The target, ATP-dependent RNA helicase DHX8-like isoform X1 from Hydra vulgaris, possibly a single domain of it: MEELRQLEFLSLLSKVCTELENHLKINDKTLAEFIIMLASKSKTVKGFKSQLYKNGAEFPDSLILNLHRLTKHLHPVCPSKREVSVLY

The starting nanobody, numbered sequentially along its chain rather than by an antibody scheme: QVQLVESGGGLVQPGGSLRLSCAASGFTFSNYNMNWYRQVPGQGLEWVTSILKDGTIYYADSVKGRFTVSRDNPKSTVSLQMNSLKPEDTGVYYCMAYRSGFPYSLHWGQGTQVTVSS

The predicted pose of the binder on its target:
């Protein structure tokens, strides 16, 4: 069901926002949406870090690892044009 | 080319003071929120203070009343005056520049070591 996928995305978004607040004291929902989109383009931690850095988000390694676990565990890394268009 | 360079770290006795500086280049400094973090080896980053582009200042509870952050937009610098230093303040201090909205920009300096030891 499309409703279930949307609820899973909102749950992931909330957890990404919490990680940004805990690590960097950043409160930026749109950045969290952007991070999820970048995570969908990479299956490895190294690839995810590269995508973040190319887009100006030089996060510490501990944050990158936590974000990777969240995007892999709760919402498998799967590039989806629908998920990308929601962010834009 | 974005560059942030911290300076002013060193060895100081408990109760002493240090003044850190972060020199920025390669971006429009007045559009960025400036931040200080610190890290002890084997532990995560700890946020210390932020000074937003509009001048709003926030401090971590552990440093309130002892640390003072300031920015000089014409000189593209942010400074951290650290007074009444404690051994618990020991760590590598990093300056970070953050611009929200597209395109995002979040950049770190290389860090400066602060050691508070008797």
């Amino acid at each position: 069901m499309e409703e279930l996928r949307q609820l899973e995305f909102l749950s992931l978004l909330s957890k990404v926002c919490t990680e940004l607040e805990n690590h960097l004291k950043i409160n930026d929902k749109t950045l969290a949406e952007f991070i999820i989109m970048l995570a969908s383009k990479s299956k490895t931690v190294k690839g995810f870090k590269s995508q973040l850095y190319k887009n100006g988000a030089e996060f510490p390694d501990s944050l990158i690892l936590n974000l990777h676990r969240l995007t892999k565990h709760l919402h498998p890394v799967c590039p989806s044009k629908r998920e990308v268009s929601v962010l834009y | 080319q974005v560059q942030l360079v911290e300076s002013g770290g060193g060895l100081v006795q408990p109760g002493g003071s240090l003044r850190l500086s972060c020199a920025a280049s390669g971006f429009t400094f007045s559009n960025y929120n400036m931040n200080w973090y610190r890290q002890v080896p084997g532990q995560g980053l700890e946020w210390v203070t932020s000074i937003l582009k509009d001048g709003t200042i926030y401090y971590a509870d552990s440093v309130k009343g002892r640390f003072t952050v300031s920015r000089d937009n014409p000189k593209s610098t942010v400074s951290l005056q650290m007074n009444s230093l404690k051994p618990e303040d020991t760590g590598v201090y990093y300056c970070m520049a953050y611009r929200s909205g597209f395109p995002y920009s979040l950049h770190w300096g290389q860090g400066t070591q602060v050691t508070v030891s008797s």

The site combined helical target residues, including L24, T30, L31 and F34, with loop residues K25, I26, D28 and G56 to P60. The nanobody met it with CDR3 and framework residues Y37, L45, W47 and W108. All structures and outcomes described here were computed, and none was measured in an experiment. Each mutant was made from, and compared with, the best design so far, called the working design. Swaps always refer to the nanobody.

The first mutant combined Y98V and Y104N in CDR3. Y98 had rested against target I26 and L31 and hydrogen-bonded to D28, while Y104 had lain against T30, L31 and F34 and hydrogen-bonded to the L31 backbone. The pair was computed to be unfavorable, and no reliable binding geometry emerged. Two smaller side chains probably left this largely nonpolar patch poorly covered.

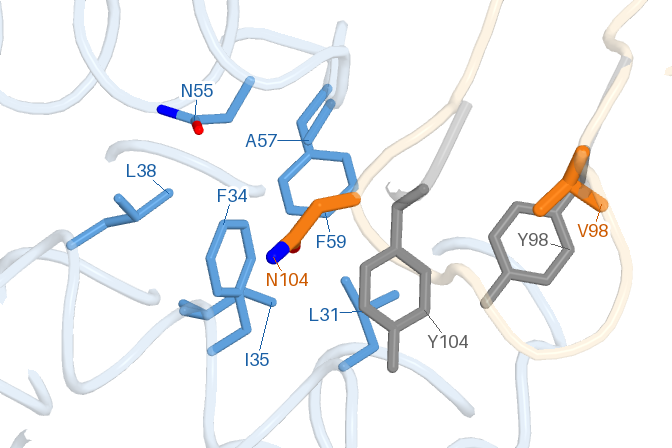
Y98V and Y104N, overlaid on the earlier pose near target L31 and F34, with old side chains gray, new ones orange and target residues blue. These views use one predicted model apiece and draw its polar contacts as dashes; the text follows the consensus of the predictions, so the two can differ.

M96F and H107R changed a methionine that grazed target I26 and a histidine hydrogen-bonded to target E58. The mutant scored below the working design and could not be placed with confidence. Arginine can pair with glutamate, so its length or the rigid ring at 96 may have been hard to accommodate.

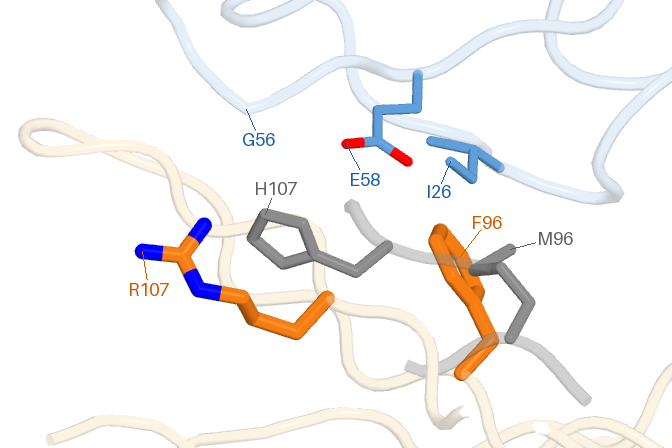
M96F and H107R near target I26, G56 and E58.

Next, Y98R and Y104F replaced both tyrosines on the L31 patch, together with L106P. L106 had leaned on target E58 and F59, and its backbone had hydrogen-bonded to those of G56 and E58. Predicted affinity fell, and the pose was uncertain. Proline has no amide hydrogen and could have disrupted the backbone pairing, although arginine beside nonpolar I26 and L31 was also suspect.

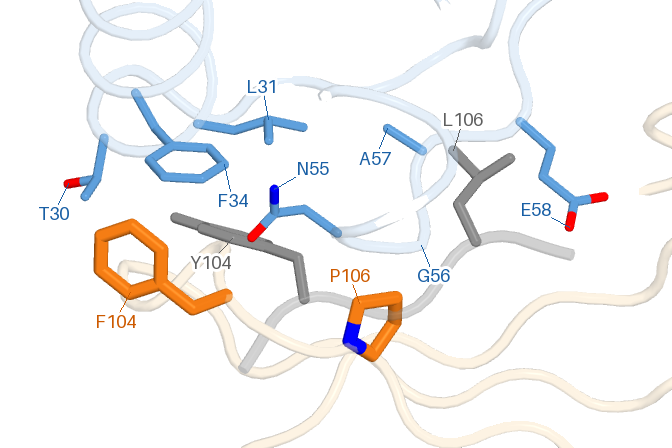
Y104F and L106P near target L31, F34, G56 and E58.

Y98F removed the hydroxyl that bonded to target D28, and S100R enlarged a serine that just reached the same aspartate. The modelled interaction got weaker, with no dependable pose. The serine's place may have been too tight for arginine despite the complementary charge, but the swaps were not separated.

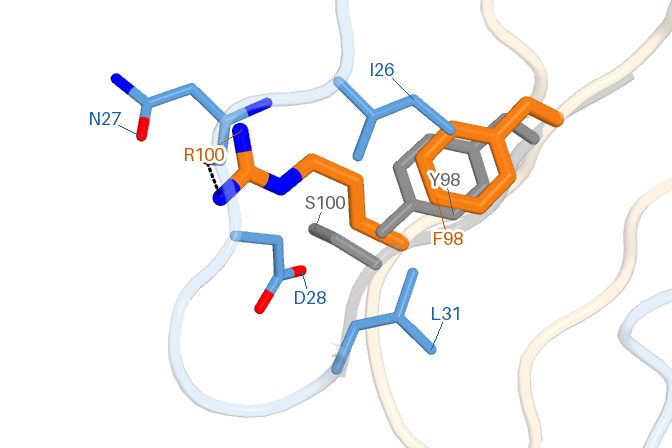
Y98F and S100R near target I26, D28 and L31.

F102V shortened a residue that lay against target F34 and Y88, while Y104F removed the hydroxyl from the ring beside T30, L31 and F34. This mutant scored level with the working design and was not kept. V102 only brushed T30, and F104 sat against L31, F34 and N55. Neither the ring at 102 nor the hydroxyl at 104 appeared essential.

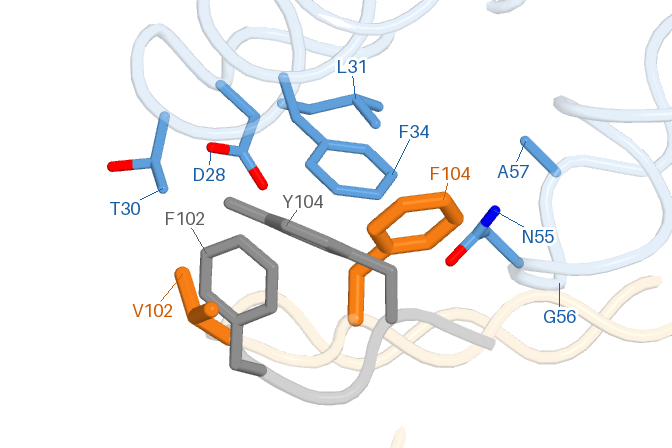
F102V and Y104F near target T30, L31, F34 and N55.

M96I branched the side chain at the edge of target I26, and Y104S removed the ring covering L31 and F34. Predicted affinity dropped, and the complex had no well-defined arrangement. Serine was probably too small and polar for that surface, though the isoleucine may have contributed.

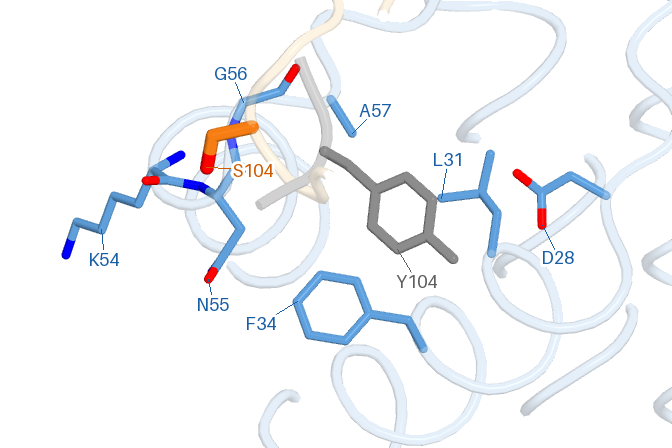
Y104S, overlaid on the earlier pose near target L31, F34 and N55.

Y104H and L106D put more polar residues where tyrosine had met target L31 and F34 and leucine had met E58 and F59. The combination was computed to be unfavorable and gave no trustworthy pose. Aspartate would bring a negative charge close to E58 and offer little to the F59 ring, which could explain the loss.

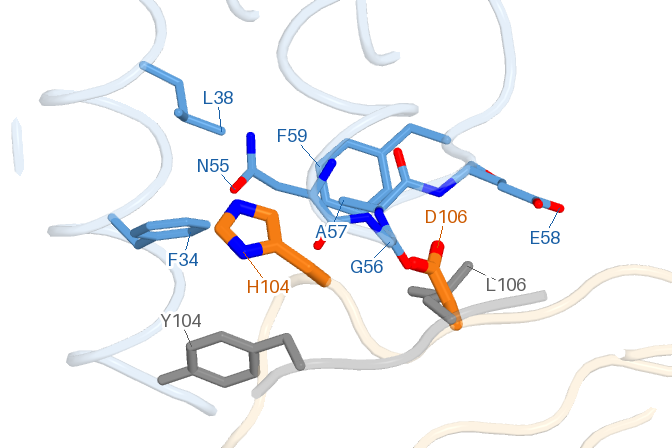
Y104H and L106D, overlaid on the earlier pose near target F34, E58 and F59.

Y104F was then paired with L106R, keeping a ring at the site by target L31 and F34 while placing a positive charge at the one by E58 and F59. The mutant scored below the working design, its placement unresolved. Since F104 had been tolerated alongside V102, arginine was the likelier cause.

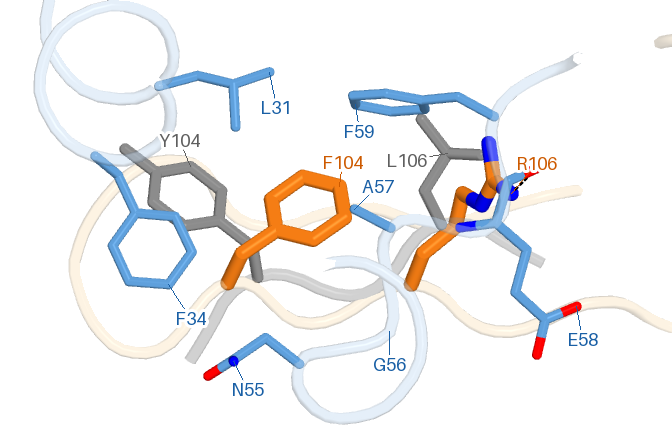
Y104F and L106R near target L31, F34, E58 and F59.

Y104L with L106R tested an aliphatic replacement for the tyrosine on target L31 and F34, again with arginine replacing the leucine on F59. The modelled interaction weakened, and no convincing pose was found. With R106 present, little could be concluded about leucine at 104.

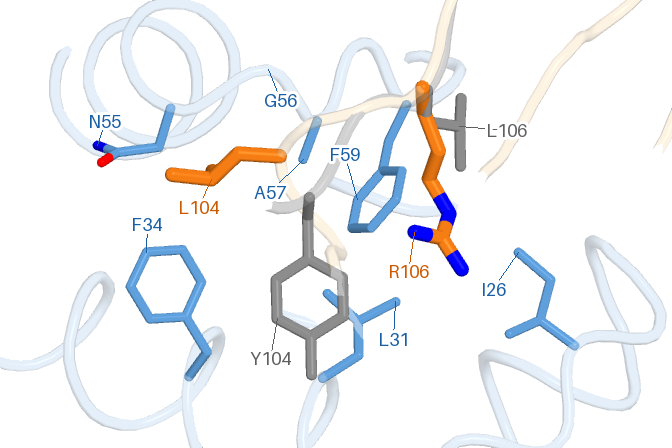
Y104L and L106R, overlaid on the earlier pose near target L31, F34 and F59.

Another mutant joined Y104F, on the target's T30, L31 and F34 patch, to S105F, at a serine that skimmed G56. Predicted affinity rose, and this became the working design. F104 kept its packing partners without the hydrogen bond to L31, while F105 still only skimmed G56. Nanobody S100 now hydrogen-bonded to target D28. A nonpolar ring may have suited the patch, or the loop may have settled differently, but neither swap could take sole credit.

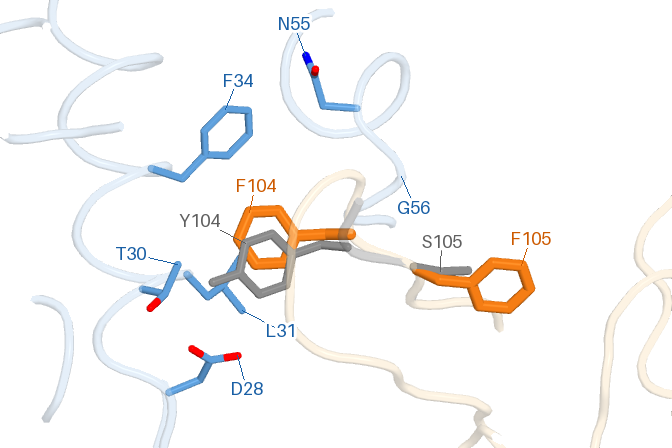
Y104F and S105F near target T30, L31, F34 and G56.

On this background, Y98I replaced the tyrosine touching target I26, L31 and D28, and H107R replaced the histidine bonded to and resting on E58. The mutant scored far below the working design and lacked a reliable pose. Isoleucine retained nonpolar character but perhaps not the reach of a ring, and R107 had already appeared in a weaker-scoring mutant.

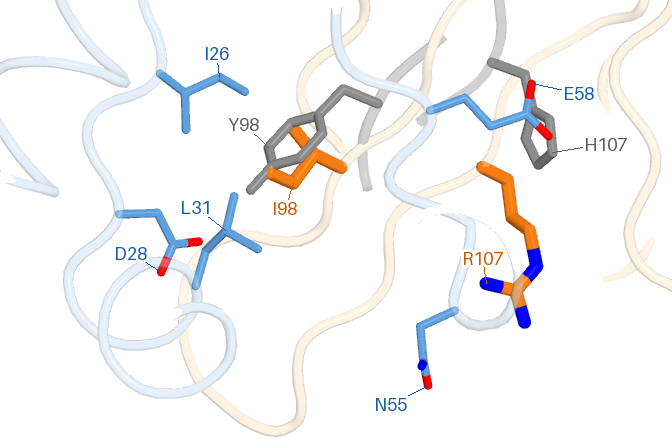
Y98I and H107R near target I26, D28, L31 and E58.

S100Q lengthened the serine bonded to target D28, and F105Y added a hydroxyl to the ring bordering G56. The modelled interaction got weaker. Q100 lay against D28 and hydrogen-bonded to the backbone of target N27 instead, while Y105 remained marginal. Losing the short serine-to-aspartate link was a plausible cost.

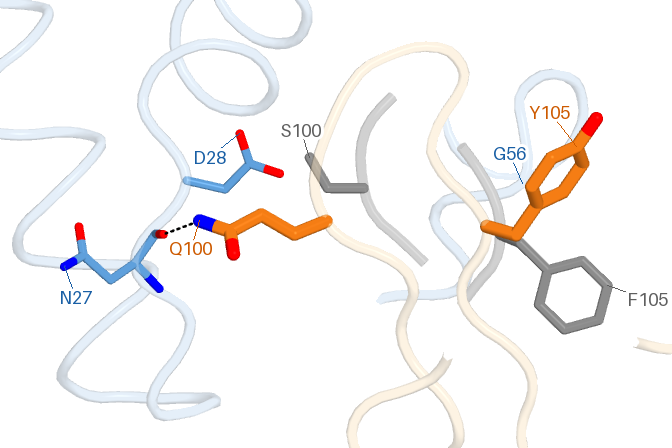
S100Q and F105Y near target N27, D28 and G56.

Y98R and L106F altered the ring on target I26 and L31 and the leucine on F59, whose backbone paired with G56 and E58. Predicted affinity fell sharply, leaving the pose in doubt. A charge on the nonpolar patch, extra bulk beside the paired backbones, or both could have been responsible.

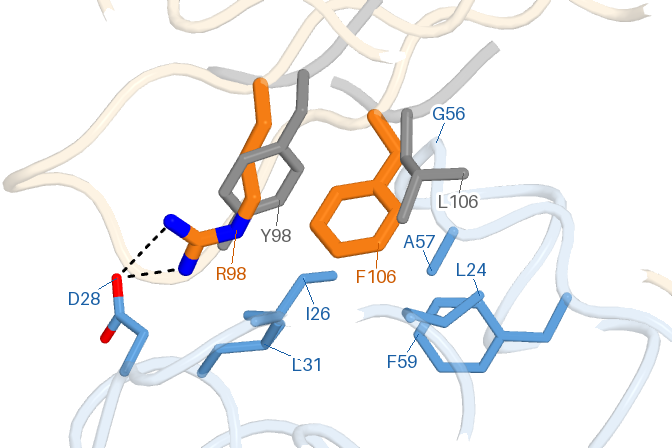
Y98R and L106F near target I26, L31, G56 and F59.

Y98N and S100D changed the tyrosine and serine that hydrogen-bonded to target D28. They were computed to be strongly unfavorable, and no credible pose remained. Asparagine would cover less of I26 and L31, and the new aspartate would probably repel D28.

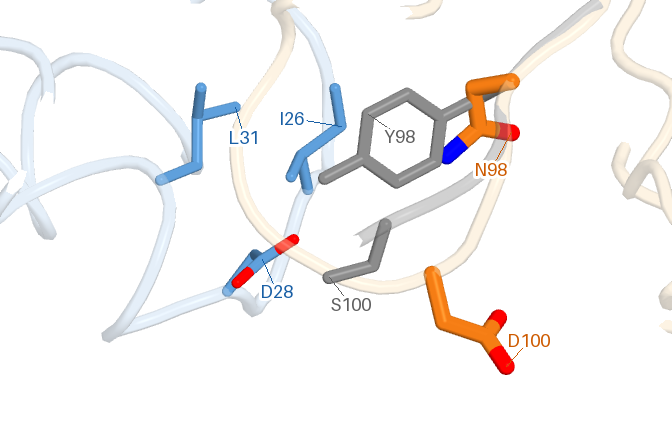
Y98N and S100D, overlaid on the earlier pose near target I26, D28 and L31.

N33D changed a CDR1 residue with no persistent target contact, and Y98F again removed the hydroxyl bonded to target D28. The mutant scored above the working design and replaced it. F98 nestled against I26, D28 and L31, while D33 stayed out of regular contact. The ring thus seemed more important than its hydroxyl, and the earlier loss with Y98F pointed more toward S100R. An indirect contribution from D33 remained possible.

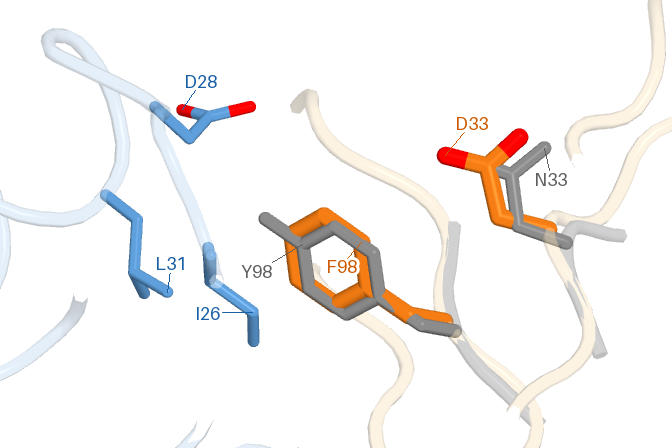
Y98F, from the mutant also carrying N33D, near target I26, D28 and L31.

F102L and F105L exchanged rings for leucines, one on target T30 and F34 and the other at the fringe of G56. The modelled interaction got much weaker. L102 retained F34, L105 had no lasting contact, and nanobody H107 lost its hydrogen bond and packing with target E58. These changes suggested a shifted loop but did not clearly account for so large a drop.

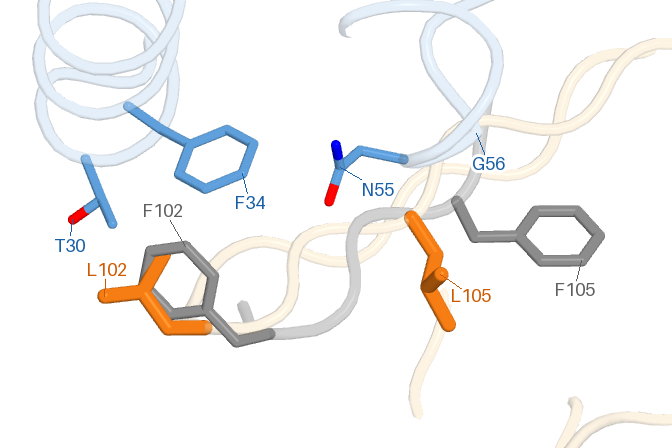
F102L and F105L near target T30, F34 and G56.

L52H changed a CDR2 residue lying clear of the target, while F102P and F105A removed the rings beside target T30 and F34 and beside G56. Predicted affinity rose, and all three swaps were kept. H52 made no regular contact, P102 grazed T30, and A105 grazed G56. H107 again lost E58, so that loss alone was unlikely to explain the preceding result. The contacts did not explain the gain; proline may have steadied CDR3, but it was never tested alone.

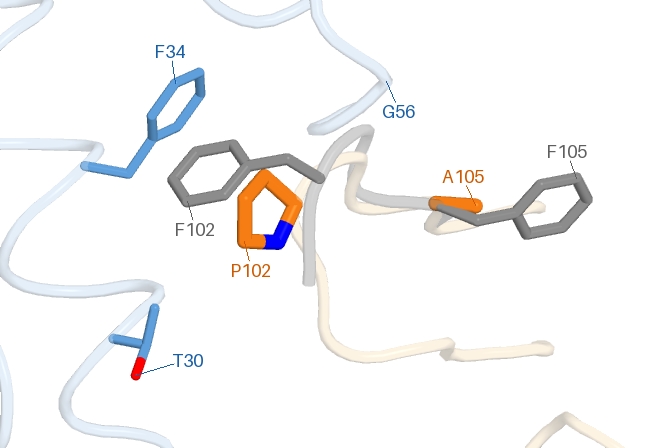
F102P and F105A near target T30, F34 and G56.

This last mutant was the best overall. It carried N33D, L52H, Y98F, F102P, Y104F and S105A relative to the start and scored far above it, with a predicted interface of moderate confidence.

Its sequence: QVQLVESGGGLVQPGGSLRLSCAASGFTFSNYDMNWYRQVPGQGLEWVTSIHKDGTIYYADSVKGRFTVSRDNPKSTVSLQMNSLKPEDTGVYYCMAFRSGPPFALHWGQGTQVTVSS

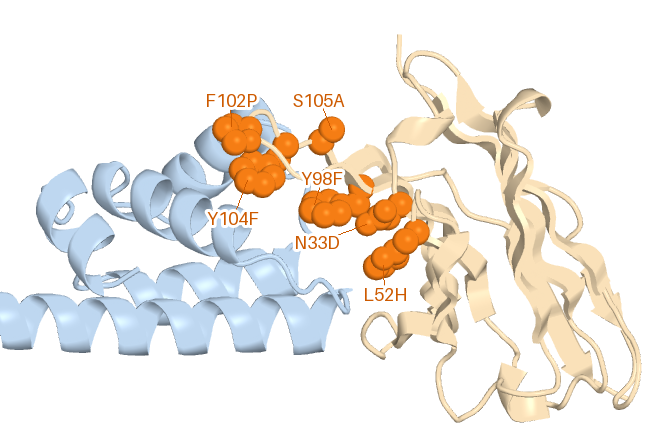
The final complex, with the target pale blue, the nanobody pale orange and side chains that differ from the start shown as orange spheres.

For this target, the predictions favored aromatic rings at nanobody positions 98 and 104, covering target I26, T30, L31 and F34, with phenylalanine sufficient at both. They favored a small hydrogen-bond donor, serine, at 100 beside target D28, and leucine at 106, resting on F59 with its backbone bonded to G56. The framework supplied the rest and was never varied: Y37 met target L24, W47 met K25, and W108 lay against L24, E58 and P60, with Y37 and W108 also hydrogen-bonding to the target backbone. Positions 102 and 105 needed no large side chain, and proline with alanine served well where a pair of leucines did not.

The predictions disfavored mutants with nonaromatic residues at 98, small or more polar replacements at 104, longer or acidic residues at 100, any of the tested replacements for L106, or arginine at 107. In particular, no mutant that placed arginine near the target's acidic residues was predicted to gain affinity. Because every swap came with at least one other, these preferences are firmer for the combinations than for any single residue.